# Nanobody design against a Daphnia pulex C1q domain-containing protein

The target is a C1q domain-containing protein from Daphnia pulex, possibly a single domain of it.

Target sequence: MDLRTGKFTAPRKGVYFFSFTGLLEFPSSSSFVYLGVLLYLNGERIGRGLVDAVNTVAGQNGPLTLQSTLNLKSGDEVWVEIDAISSRVELFDDDYHYTHFTGFLLEEEIVASL

Starting nanobody, numbered sequentially: QVQLVESGGGSVQPGGSLRLSCVVSGYTSSINGVGWFRQVPGKGLEWVSGILRVYGRTYYADSVKGRFTISQDNAKNTVYLQMNSLKPEDTAMYYCAAAEHLTKIADEYDYWGKGTQVTVSS

The predicted pose of the binder on its target:
């Protein structure tokens, strides 16, 4: 599964909050299973999320979360990519909308106070 | 090509320590995991430990938890296995291996080193 969120492009300078959430389904496994995601700013890796489990049973679920607060300039691009995934681990993308990537502006003038 | 070279094996008395090194050359972007396996003559391979390269996440077999530590030095392309409180049952040929997906299953590893012998005896 090749998963990348759409890019968020900052419309103006400010402090933004980003949240990636998802629900994973694990296979039955006597090994460890995992899903790792990367947070990118303008192509640079700035954050990581990892969920793992051992000795899973079929249908076992796990939440995945990754949040960040970023100072951005107009035109900066932010996105999340799945970077590492064990065989048969799945990220739910069905009609119940378990997977979301959200970004919003917190404060325009925080950068000016540096 | 991906090549793995182990070193650091040797003989030690029970309770002693050794540090194994696995120098990995020719990494590709598809190599996400490095694992250590061991084999006693006449027996199958036993998974010992593994590490996810990008995440630094480590995993251990129950038989070595608390005694062994896997780590990496990306500047040297080297994965280490620090083995403390060694027991006679740790005597084996130790192999490092690399794969796209980190797992306990030896058959899923594409690249193997030649091994380094560890012997624990009085």
């Amino acid at each position: 599964m090749d998963l990348r969120t759409g890019k968020f492009t900052a419309p103006r300078k400010g402090v933004y909050f980003f949240s990636f959430t998802g629900l994973l389904e694990f296979p039955s496994s006597s090994s460890f299973v995992y899903l790792g995601v990367l947070l990118y700013l303008n192509g640079e890796r700035i954050g990581r999320g990892l969920v793992d489990a051992v000795n899973t049973v079929a249908g076992q679920n796990g939440p995945l979360t990754l949040q960040s607060t970023l100072n951005l300039k107009s035109g900066d691009e932010v996105w999340v990519e799945i970077d590492a995934i064990s065989s048969r681990v799945e990220l739910f993308d069905d009609d119940y909308h378990y997977t979301h990537f959200t970004g919003f502006l917190l404060e325009e003038e925080i950068v000016a106070s540096l | 090509q991906v090549q793995l070279v182990e070193s650091g094996g040797g003989s030690v008395q029970p309770g002693g320590s050794l540090r194994l090194s696995c120098v990995v050359s020719g990494y590709t972007s598809s190599i996400n995991g490095v694992g250590w396996f061991r084999q006693v003559p006449g027996k199958g391979l036993e998974w010992v430990s593994g590490i996810l390269r990008v995440y630094g996440r480590t995993y251990y077999a129950d038989s070595v938890k608390g005694r062994f530590t896997i780590s990496q030095d990306n500047a040297k392309n080297t994965v280490y296995l620090q083995m403390n409180s060694l027991k006679p049952e740790d005597t084996a040929m130790y192999y490092c291996a690399a794969a796209e997906h980190l797992t306990k299953i030896a058959d899923e590893y594409d690249y193997w080193g030649k091994g380094t012998q560890v012997t624990v005896s009085s």

All structures and binding changes here are computed predictions, not laboratory measurements.

## CDR2 and CDR3 around the target's Phe32 and Tyr34

Step 1 mutates the binder's tyrosine 59 to lysine and histidine 101 to arginine. In CDR2, Tyr59 lies against the target's Phe32 and Asp52 and hydrogen-bonds to the latter. In CDR3, His101 bonds to the backbone of target Ile85. Against the starting design, the first incumbent, the pair likely loses on binding. No reliable pose emerges. Losing the aromatic ring at 59 may matter, but the mutations are not tested apart.

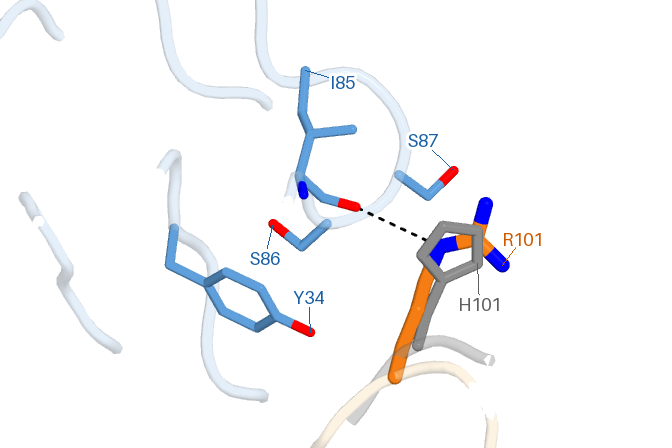
Histidine 101 to arginine, with the old side chain gray, the new one orange, and target Tyr34, Ile85, Ser86 and Ser87 blue. In every panel, a dashed line is a polar contact in that particular model; the discussion ignores those that don't recur across predictions.

Step 2 changes leucine 52 to lysine and leucine 102 to tyrosine. Leu52 rests on the target's Tyr34 and Leu50, while Leu102 covers target Phe32 and Tyr34 and bonds to Tyr34 through its backbone. Predicted affinity is greatly reduced. The model cannot place this variant confidently; a charge and a bulkier ring plausibly disrupt the hydrophobic contact.

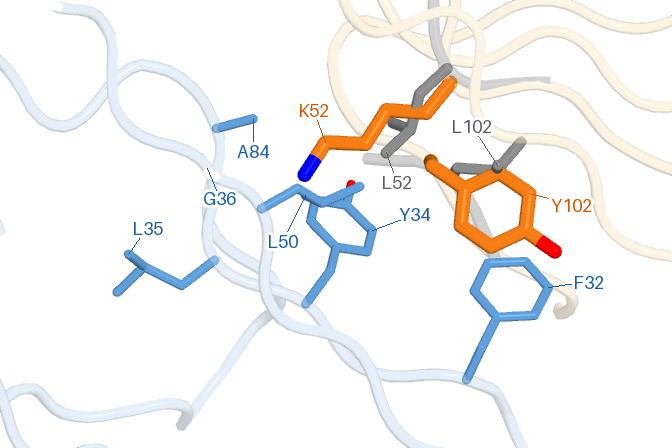
Leucine 52 to lysine and leucine 102 to tyrosine, laid onto the earlier pose near target Phe32, Tyr34 and Leu50.

Step 3 takes threonine 103 to glycine and lysine 104 to threonine in CDR3. Thr103 grazes the target's Ser31 and Phe32; Lys104 leans on both, its backbone bonding to Ser31. The mutations likely make a tighter binder, which becomes the incumbent. Thr104 keeps the contact with target Phe32, which Gly103 only brushes. Elsewhere, binder Asn32 bonds to the backbone of target Asp83, and binder Val54 settles against target Arg48. Smaller side chains may let the loops seat more closely.

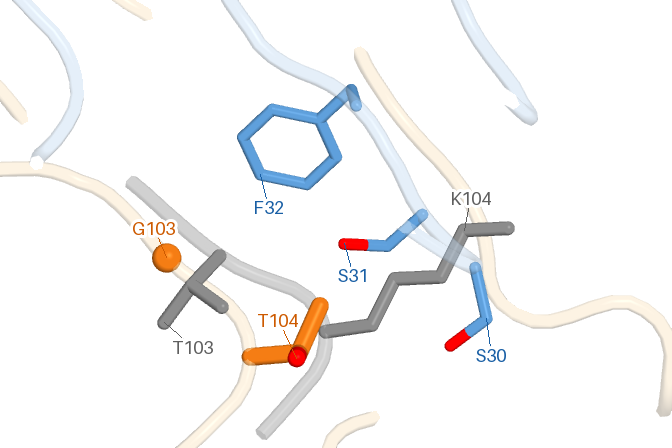
Threonine 103 to glycine and lysine 104 to threonine beside target Ser30, Ser31 and Phe32.

Step 4 mutates leucine 102 to valine and glycine 103 to leucine. Leu102 sits on the target's Phe32 and Tyr34, with Gly103 just reaching Phe32. Against the incumbent, this likely loses heavily, and no dependable pose is found. Valine may be too short, or leucine may crowd the loop at 103.

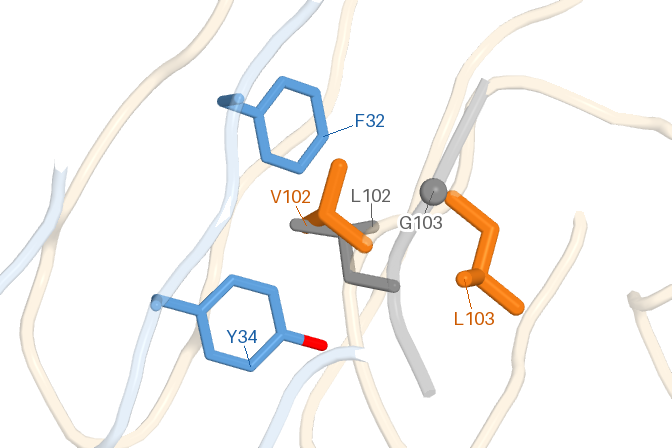
Leucine 102 to valine and glycine 103 to leucine, laid onto the earlier pose by target Phe32 and Tyr34.

## The target's strands around Arg48, Leu50 and Asp83

Step 5 changes the binder's leucine 52 to aspartate and valine 54 to isoleucine. Leu52 covers target Tyr34 and Leu50, and Val54 meets target Arg48 through packing and a backbone hydrogen bond. Expected affinity falls sharply. The pose is uncertain, but the cost of burying a carboxylate against nonpolar side chains is a reasonable suspect.

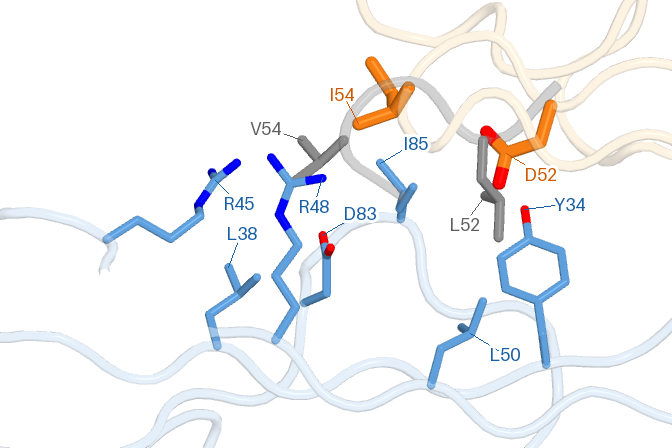
Leucine 52 to aspartate and valine 54 to isoleucine near target Tyr34, Arg48 and Leu50.

Step 6 takes the binder's valine 54 to asparagine and tyrosine 59 to histidine. Val54 adjoins target Arg48, and Tyr59 spans target Phe32 and Asp52. The pair likely makes a looser binder than the incumbent. Asn54 keeps the backbone bond to Arg48 and adds one to target Asp83, while His59 still touches Phe32 and bonds to Asp52. Packing on Arg48 and Asp52 disappears, however, which may outweigh the added bond.

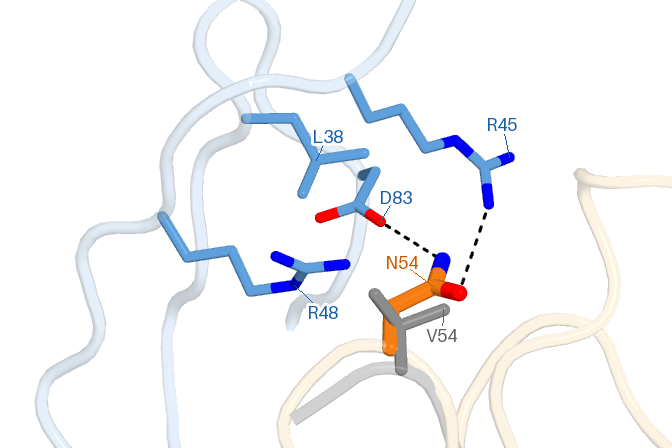
Valine 54 to asparagine among target Leu38, Arg45, Arg48 and Asp83.

Step 7 mutates asparagine 32 to phenylalanine in CDR1 and leucine 102 to phenylalanine in CDR3. Asn32 bonds to the backbone of target Asp83, and Leu102 lies on target Phe32 and Tyr34. Against the incumbent, the variant likely loses by a wide margin. The ring at binder position 32 trades the bond for packing on target Asp83 and Ala84, and Phe102 keeps the leucine's partners. These contacts do not explain so large a drop.

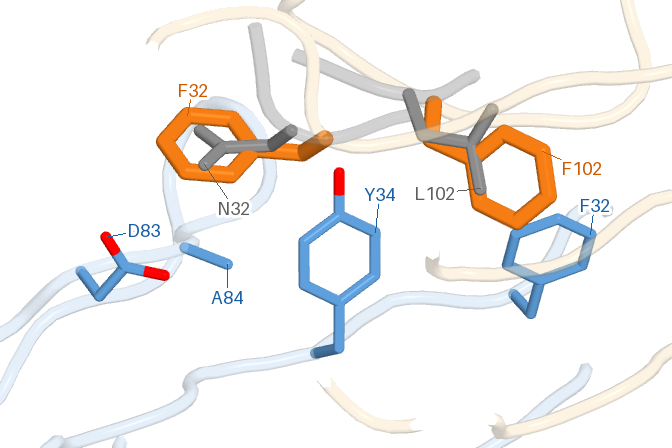
Asparagine 32 to phenylalanine and leucine 102 to phenylalanine with target Phe32, Tyr34, Asp83 and Ala84.

Step 8 changes the binder's leucine 52 to isoleucine and valine 54 to tyrosine, at the contacts with target Tyr34 and Leu50 and with target Arg48, respectively. Predicted affinity is much reduced. Ile52 reaches Tyr34 but misses Leu50, and Tyr54 keeps its backbone bond while leaning on target Ile85. Binder Leu102 also leaves Tyr34. Position 52 may need leucine's shape as well as its hydrophobicity, though the large tyrosine could contribute.

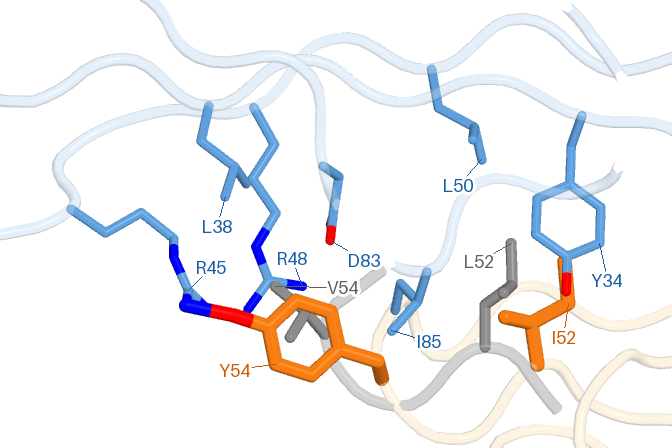
Leucine 52 to isoleucine and valine 54 to tyrosine near target Tyr34, Arg48, Leu50 and Ile85.

## CDR3, the target's loops and the neighboring strands

Step 9 takes alanine 106 to glycine and tyrosine 109 to phenylalanine, two CDR3 residues with no stable target contact. Together they likely tighten binding, and this design becomes the incumbent. The pose shifts: Phe109 meets target Phe32, Gly106 skims target Ser87 and Arg88, and framework Trp47 gains target Ser30, Ser31 and Val54. Binder Leu102 leaves Phe32, and binder Asn32 loses its bond. Added flexibility and a less polar ring may together favor this arrangement, in which the CDR3 backbone pairs with target Ile85 and Arg88.

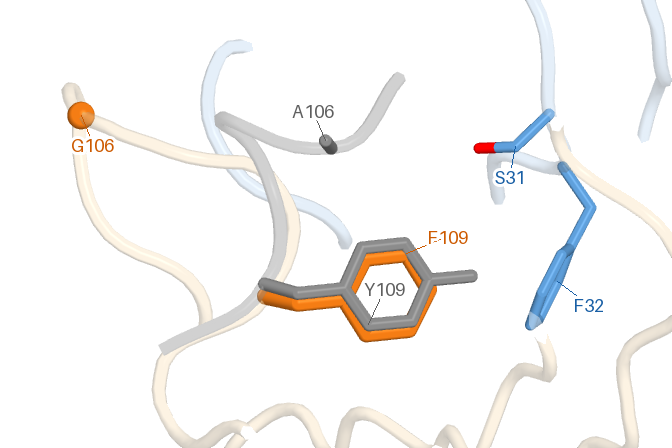
Alanine 106 to glycine and tyrosine 109 to phenylalanine, with the old binder laid onto the new pose by target Ser31 and Phe32.

Step 10 mutates glycine 50 to isoleucine and glycine 103 to phenylalanine. Gly50, in CDR2, lightly touches target Phe32, and Gly103 forms a backbone-to-backbone bond with target Ile85. Against the incumbent, the pair likely loses badly. No convincing pose results, perhaps because one or both sites lack room for a large side chain.

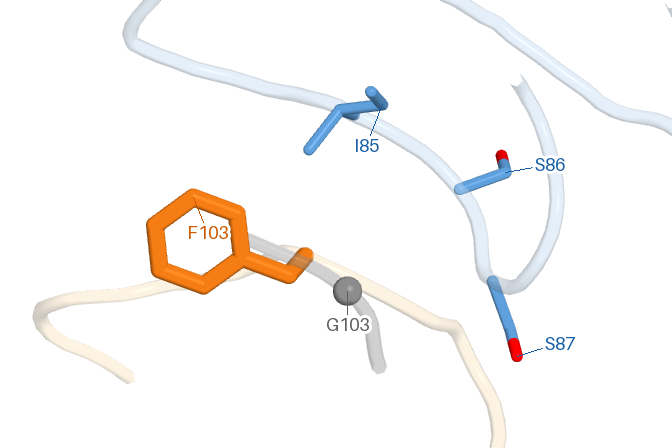
Glycine 103 to phenylalanine beside target Ile85, Ser86 and Ser87.

Step 11 changes glycine 35 to asparagine and leucine 52 to asparagine. Gly35, in CDR1, sits at the edge of target Phe32, and Leu52 rests on target Tyr34 and Leu50. Computed affinity drops steeply. Asn35 presses on Phe32 while binder Trp47 and Phe109 lose it, suggesting that it displaces better partners. Asn52 only grazes Phe32 and Tyr34, leaving Leu50 without its leucine partner.

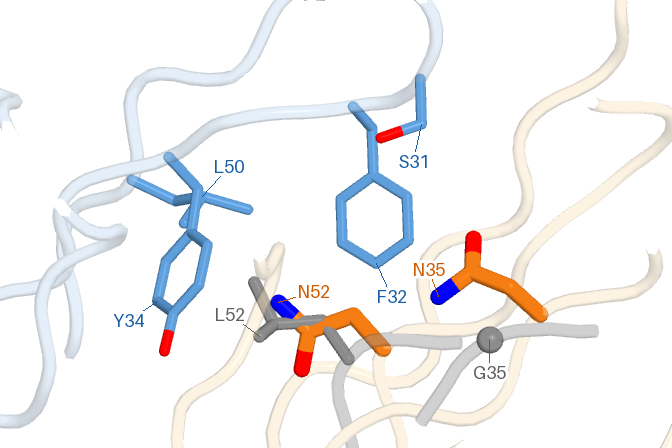
Glycine 35 to asparagine and leucine 52 to asparagine near target Phe32, Tyr34 and Leu50.

Step 12 takes tyrosine 55 to asparagine and isoleucine 105 to glutamate. Tyr55, in CDR2, lies across the target's Gly36, Arg48 and Leu50 and bonds to the backbone of target Val37; Ile105 brushes target Arg88. The result is likely a far looser binder. Asn55 just reaches target Tyr34, Glu105 finds no lasting partner, and the shifted pose breaks the backbone bonds from binder His101 and Gly103 to target Ile85. The tyrosine ring probably helps anchor the binder on the strands.

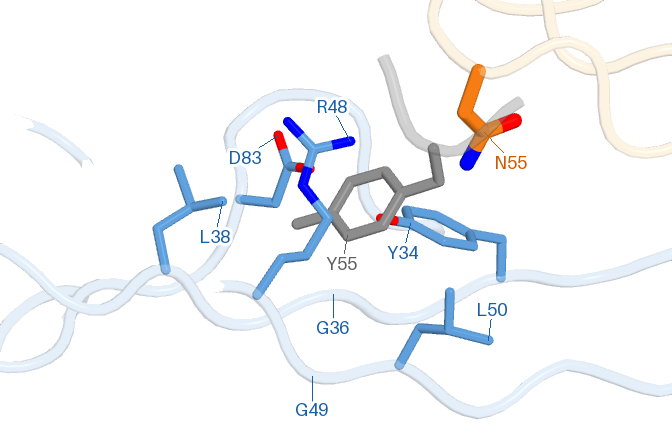
Tyrosine 55 to asparagine near target Tyr34, Gly36, Arg48 and Leu50.

## The target's Leu50 and Asp52

Step 13 mutates the binder's leucine 52 to threonine and arginine 57 to asparagine. Both touch target Leu50; Leu52 also meets target Tyr34, and Arg57 forms a salt bridge with target Asp52. Against the incumbent, this likely loses by a large margin. The pose is unreliable, but two shorter, neutral side chains would be expected to sacrifice both packing and charge pairing.

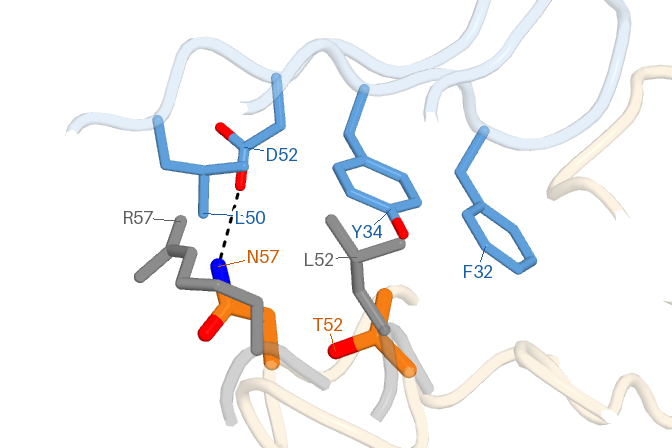
Leucine 52 to threonine and arginine 57 to asparagine by target Tyr34, Leu50 and Asp52.

Step 14 changes tyrosine 59 to alanine and aspartate 107 to serine. Tyr59 contacts the target's Phe32, Asp52 and Val54 and hydrogen-bonds to Asp52, while the Asp107 backbone bonds to target Ser87. Predicted affinity is strongly reduced. Ser107 retains its bond, but Ala59 keeps only Phe32, and binder Thr104 and Phe109 lose their holds on target Arg88 and Phe32. Removing the tyrosine is the likelier cause, consistent with the other replacements at 59.

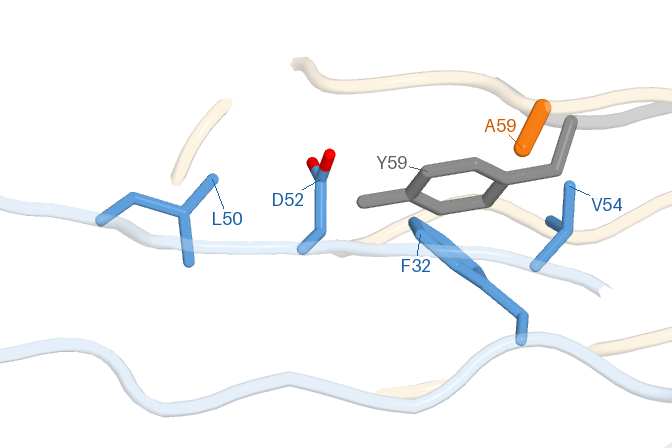
Tyrosine 59 to alanine beside target Phe32, Leu50, Asp52 and Val54.

## Around the target's Asp83 and Ile85

Step 15 takes the binder's asparagine 32 to isoleucine and valine 54 to serine. Asn32 now only skims target Asp83 and Ala84, and Val54 only skims target Arg48 and Asp83. The pair likely makes a tighter binder and is carried forward as the incumbent. Ile32 nestles against target Tyr34 and Ala84, and the Ser54 backbone bonds to Arg48. Binder His101 gains a bond to the Asp83 backbone, while Tyr55 loses its bond to target Val37. A medium-sized nonpolar residue at 32 plausibly fills spare space, though neither mutation is isolated.

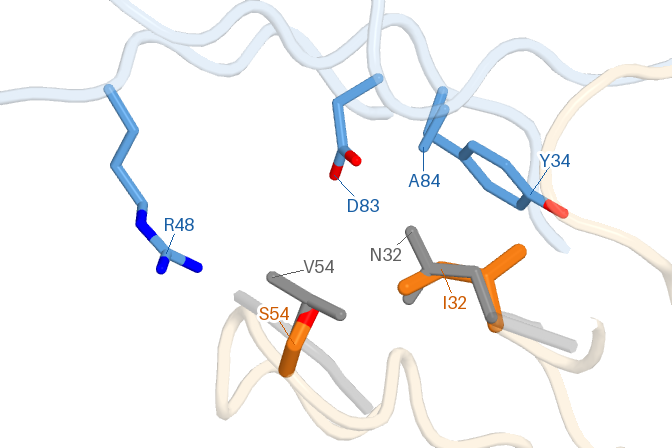
Asparagine 32 to isoleucine and valine 54 to serine with target Tyr34, Arg48, Asp83 and Ala84.

Step 16 mutates leucine 52 to alanine and histidine 101 to tryptophan. Leu52 covers target Tyr34 and Leu50; His101 lies against target Asp83 and bonds to its backbone and that of target Ile85. Against the incumbent, the variant likely loses heavily. The pose moves, Ala52 keeps only Tyr34, and Trp101 hardly reaches target Ser86. Backbone bonds from binder Ser54, Gly103 and Thr104 are lost. A gap at 52 and excess bulk at 101 could each unseat the binder.

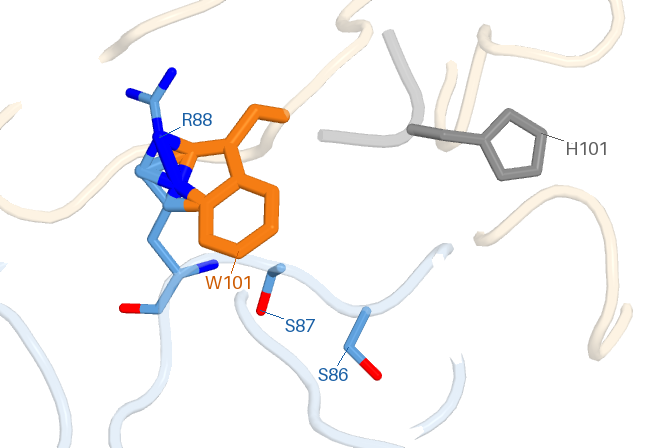
Histidine 101 to tryptophan, with the old binder laid onto the new pose by target Ser86, Ser87 and Arg88.

Step 17 changes leucine 52 to tyrosine and serine 54 to glutamate, giving up the side chain on target Tyr34 and Leu50 and altering the residue that bonds to target Arg48. Modelled affinity is greatly reduced. In a shifted pose, Tyr52 keeps Tyr34 but loses Leu50, and both new residues lie against target Ile85. Tyr52 bonds to the Ile85 backbone, apparently at the expense of binder His101 and Gly103.

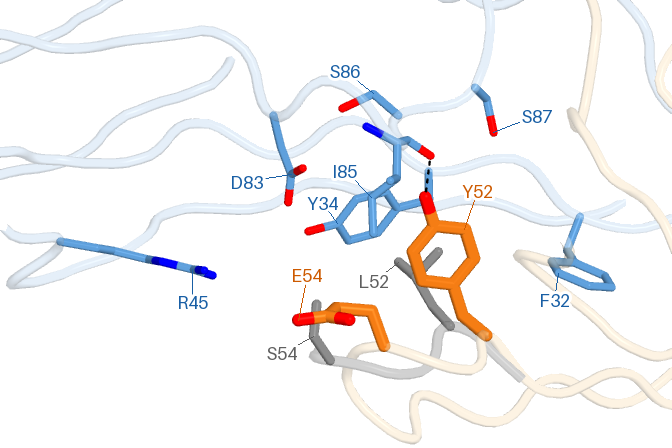
Leucine 52 to tyrosine and serine 54 to glutamate near target Tyr34, Asp83 and Ile85.

Step 18 takes histidine 101 to arginine and threonine 104 to arginine. His101 holds target Asp83 and Ile85, and the Thr104 backbone bonds to target Ser87 and Arg88. The binder is likely neither tighter nor looser, so the incumbent stays. Arg101 forms a salt bridge with Asp83 and keeps the Ile85 bond, but Arg104 loses the Arg88 bond and binder Leu102 leaves Ile85. Gains and losses may cancel. Arginine at 101, also present in step 1, appears tolerable in this setting.

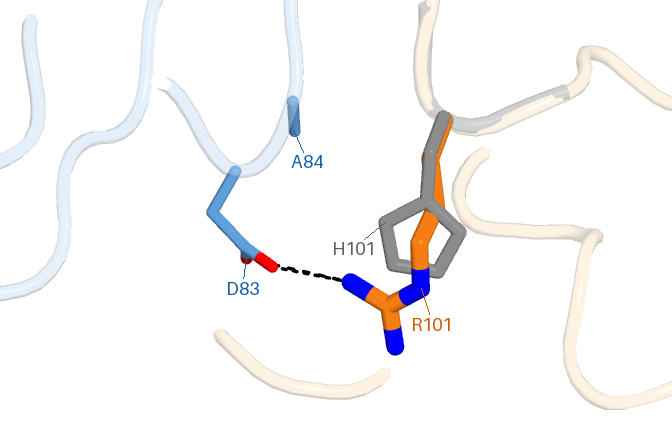
Histidine 101 to arginine beside target Asp83 and Ala84.

Step 19 mutates isoleucine 51 to leucine and serine 54 to arginine. Ile51 makes slight contact with target Phe32, and the Ser54 backbone bonds to target Arg48. Against the incumbent, the pair likely ties on binding and is not kept. Leu51 remains peripheral. Arg54 preserves the backbone bond and pairs with target Asp83, but its closeness to the positive target Arg45 may offset that gain.

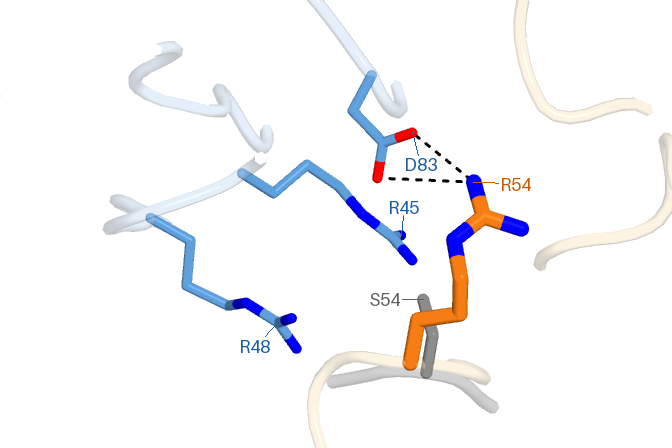
Serine 54 to arginine among target Arg45, Arg48 and Asp83.

## What the predictions favor

The best design comes from step 15. It combines Gly103 and Thr104, Gly106 and Phe109, and Ile32 and Ser54. It is predicted to bind far better than the start, with a confidently modelled interface.

Final sequence: QVQLVESGGGSVQPGGSLRLSCVVSGYTSSIIGVGWFRQVPGKGLEWVSGILRSYGRTYYADSVKGRFTISQDNAKNTVYLQMNSLKPEDTAMYYCAAAEHLGTIGDEFDYWGKGTQVTVSS

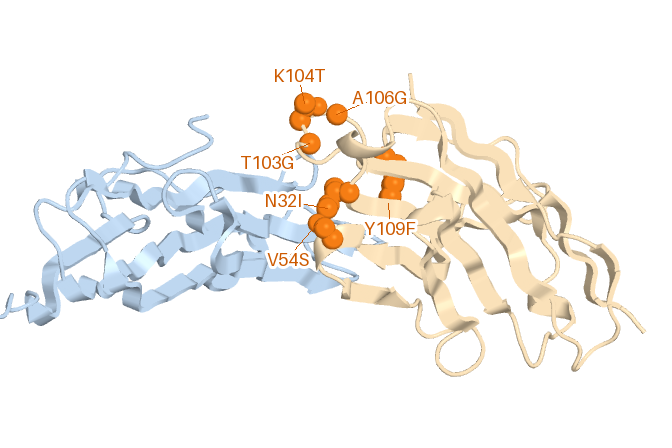
The final complex, with the target pale blue, the binder pale orange and side chains that differ from the start as orange spheres.

Because mutations come in pairs, single-position preferences remain inferences. On the target's strands, the predictions favor a shaped nonpolar surface: binder Leu52 on Tyr34 and Leu50, Ile32 on Tyr34 and Ala84, and Tyr55 across Gly36, Arg48, Leu50 and Asp83. Every variant replacing Leu52, even with isoleucine, fares far worse. Target Phe32 favors the aromatic binder residues Trp47, Tyr59 and Phe109, and target Asp52 pairs with binder Arg57 and Tyr59.

The target's stretch from Asp83 to Arg88 favors backbone hydrogen bonds from binder positions 101, 103, 104 and 107. Flexible glycines at 103 and 106 suit this arrangement, with Leu102 against target Ile85 and Glu108 forming a salt bridge to target Arg88. Binder position 54 does well with serine, and both it and 101 tolerate arginine without a predicted net gain.

The predictions argue against adding bulk at binder glycines 35, 50 and 103, placing large aromatics at 32, 52, 54, 101 or 102, and shortening the side chains at 55, 57 or 59.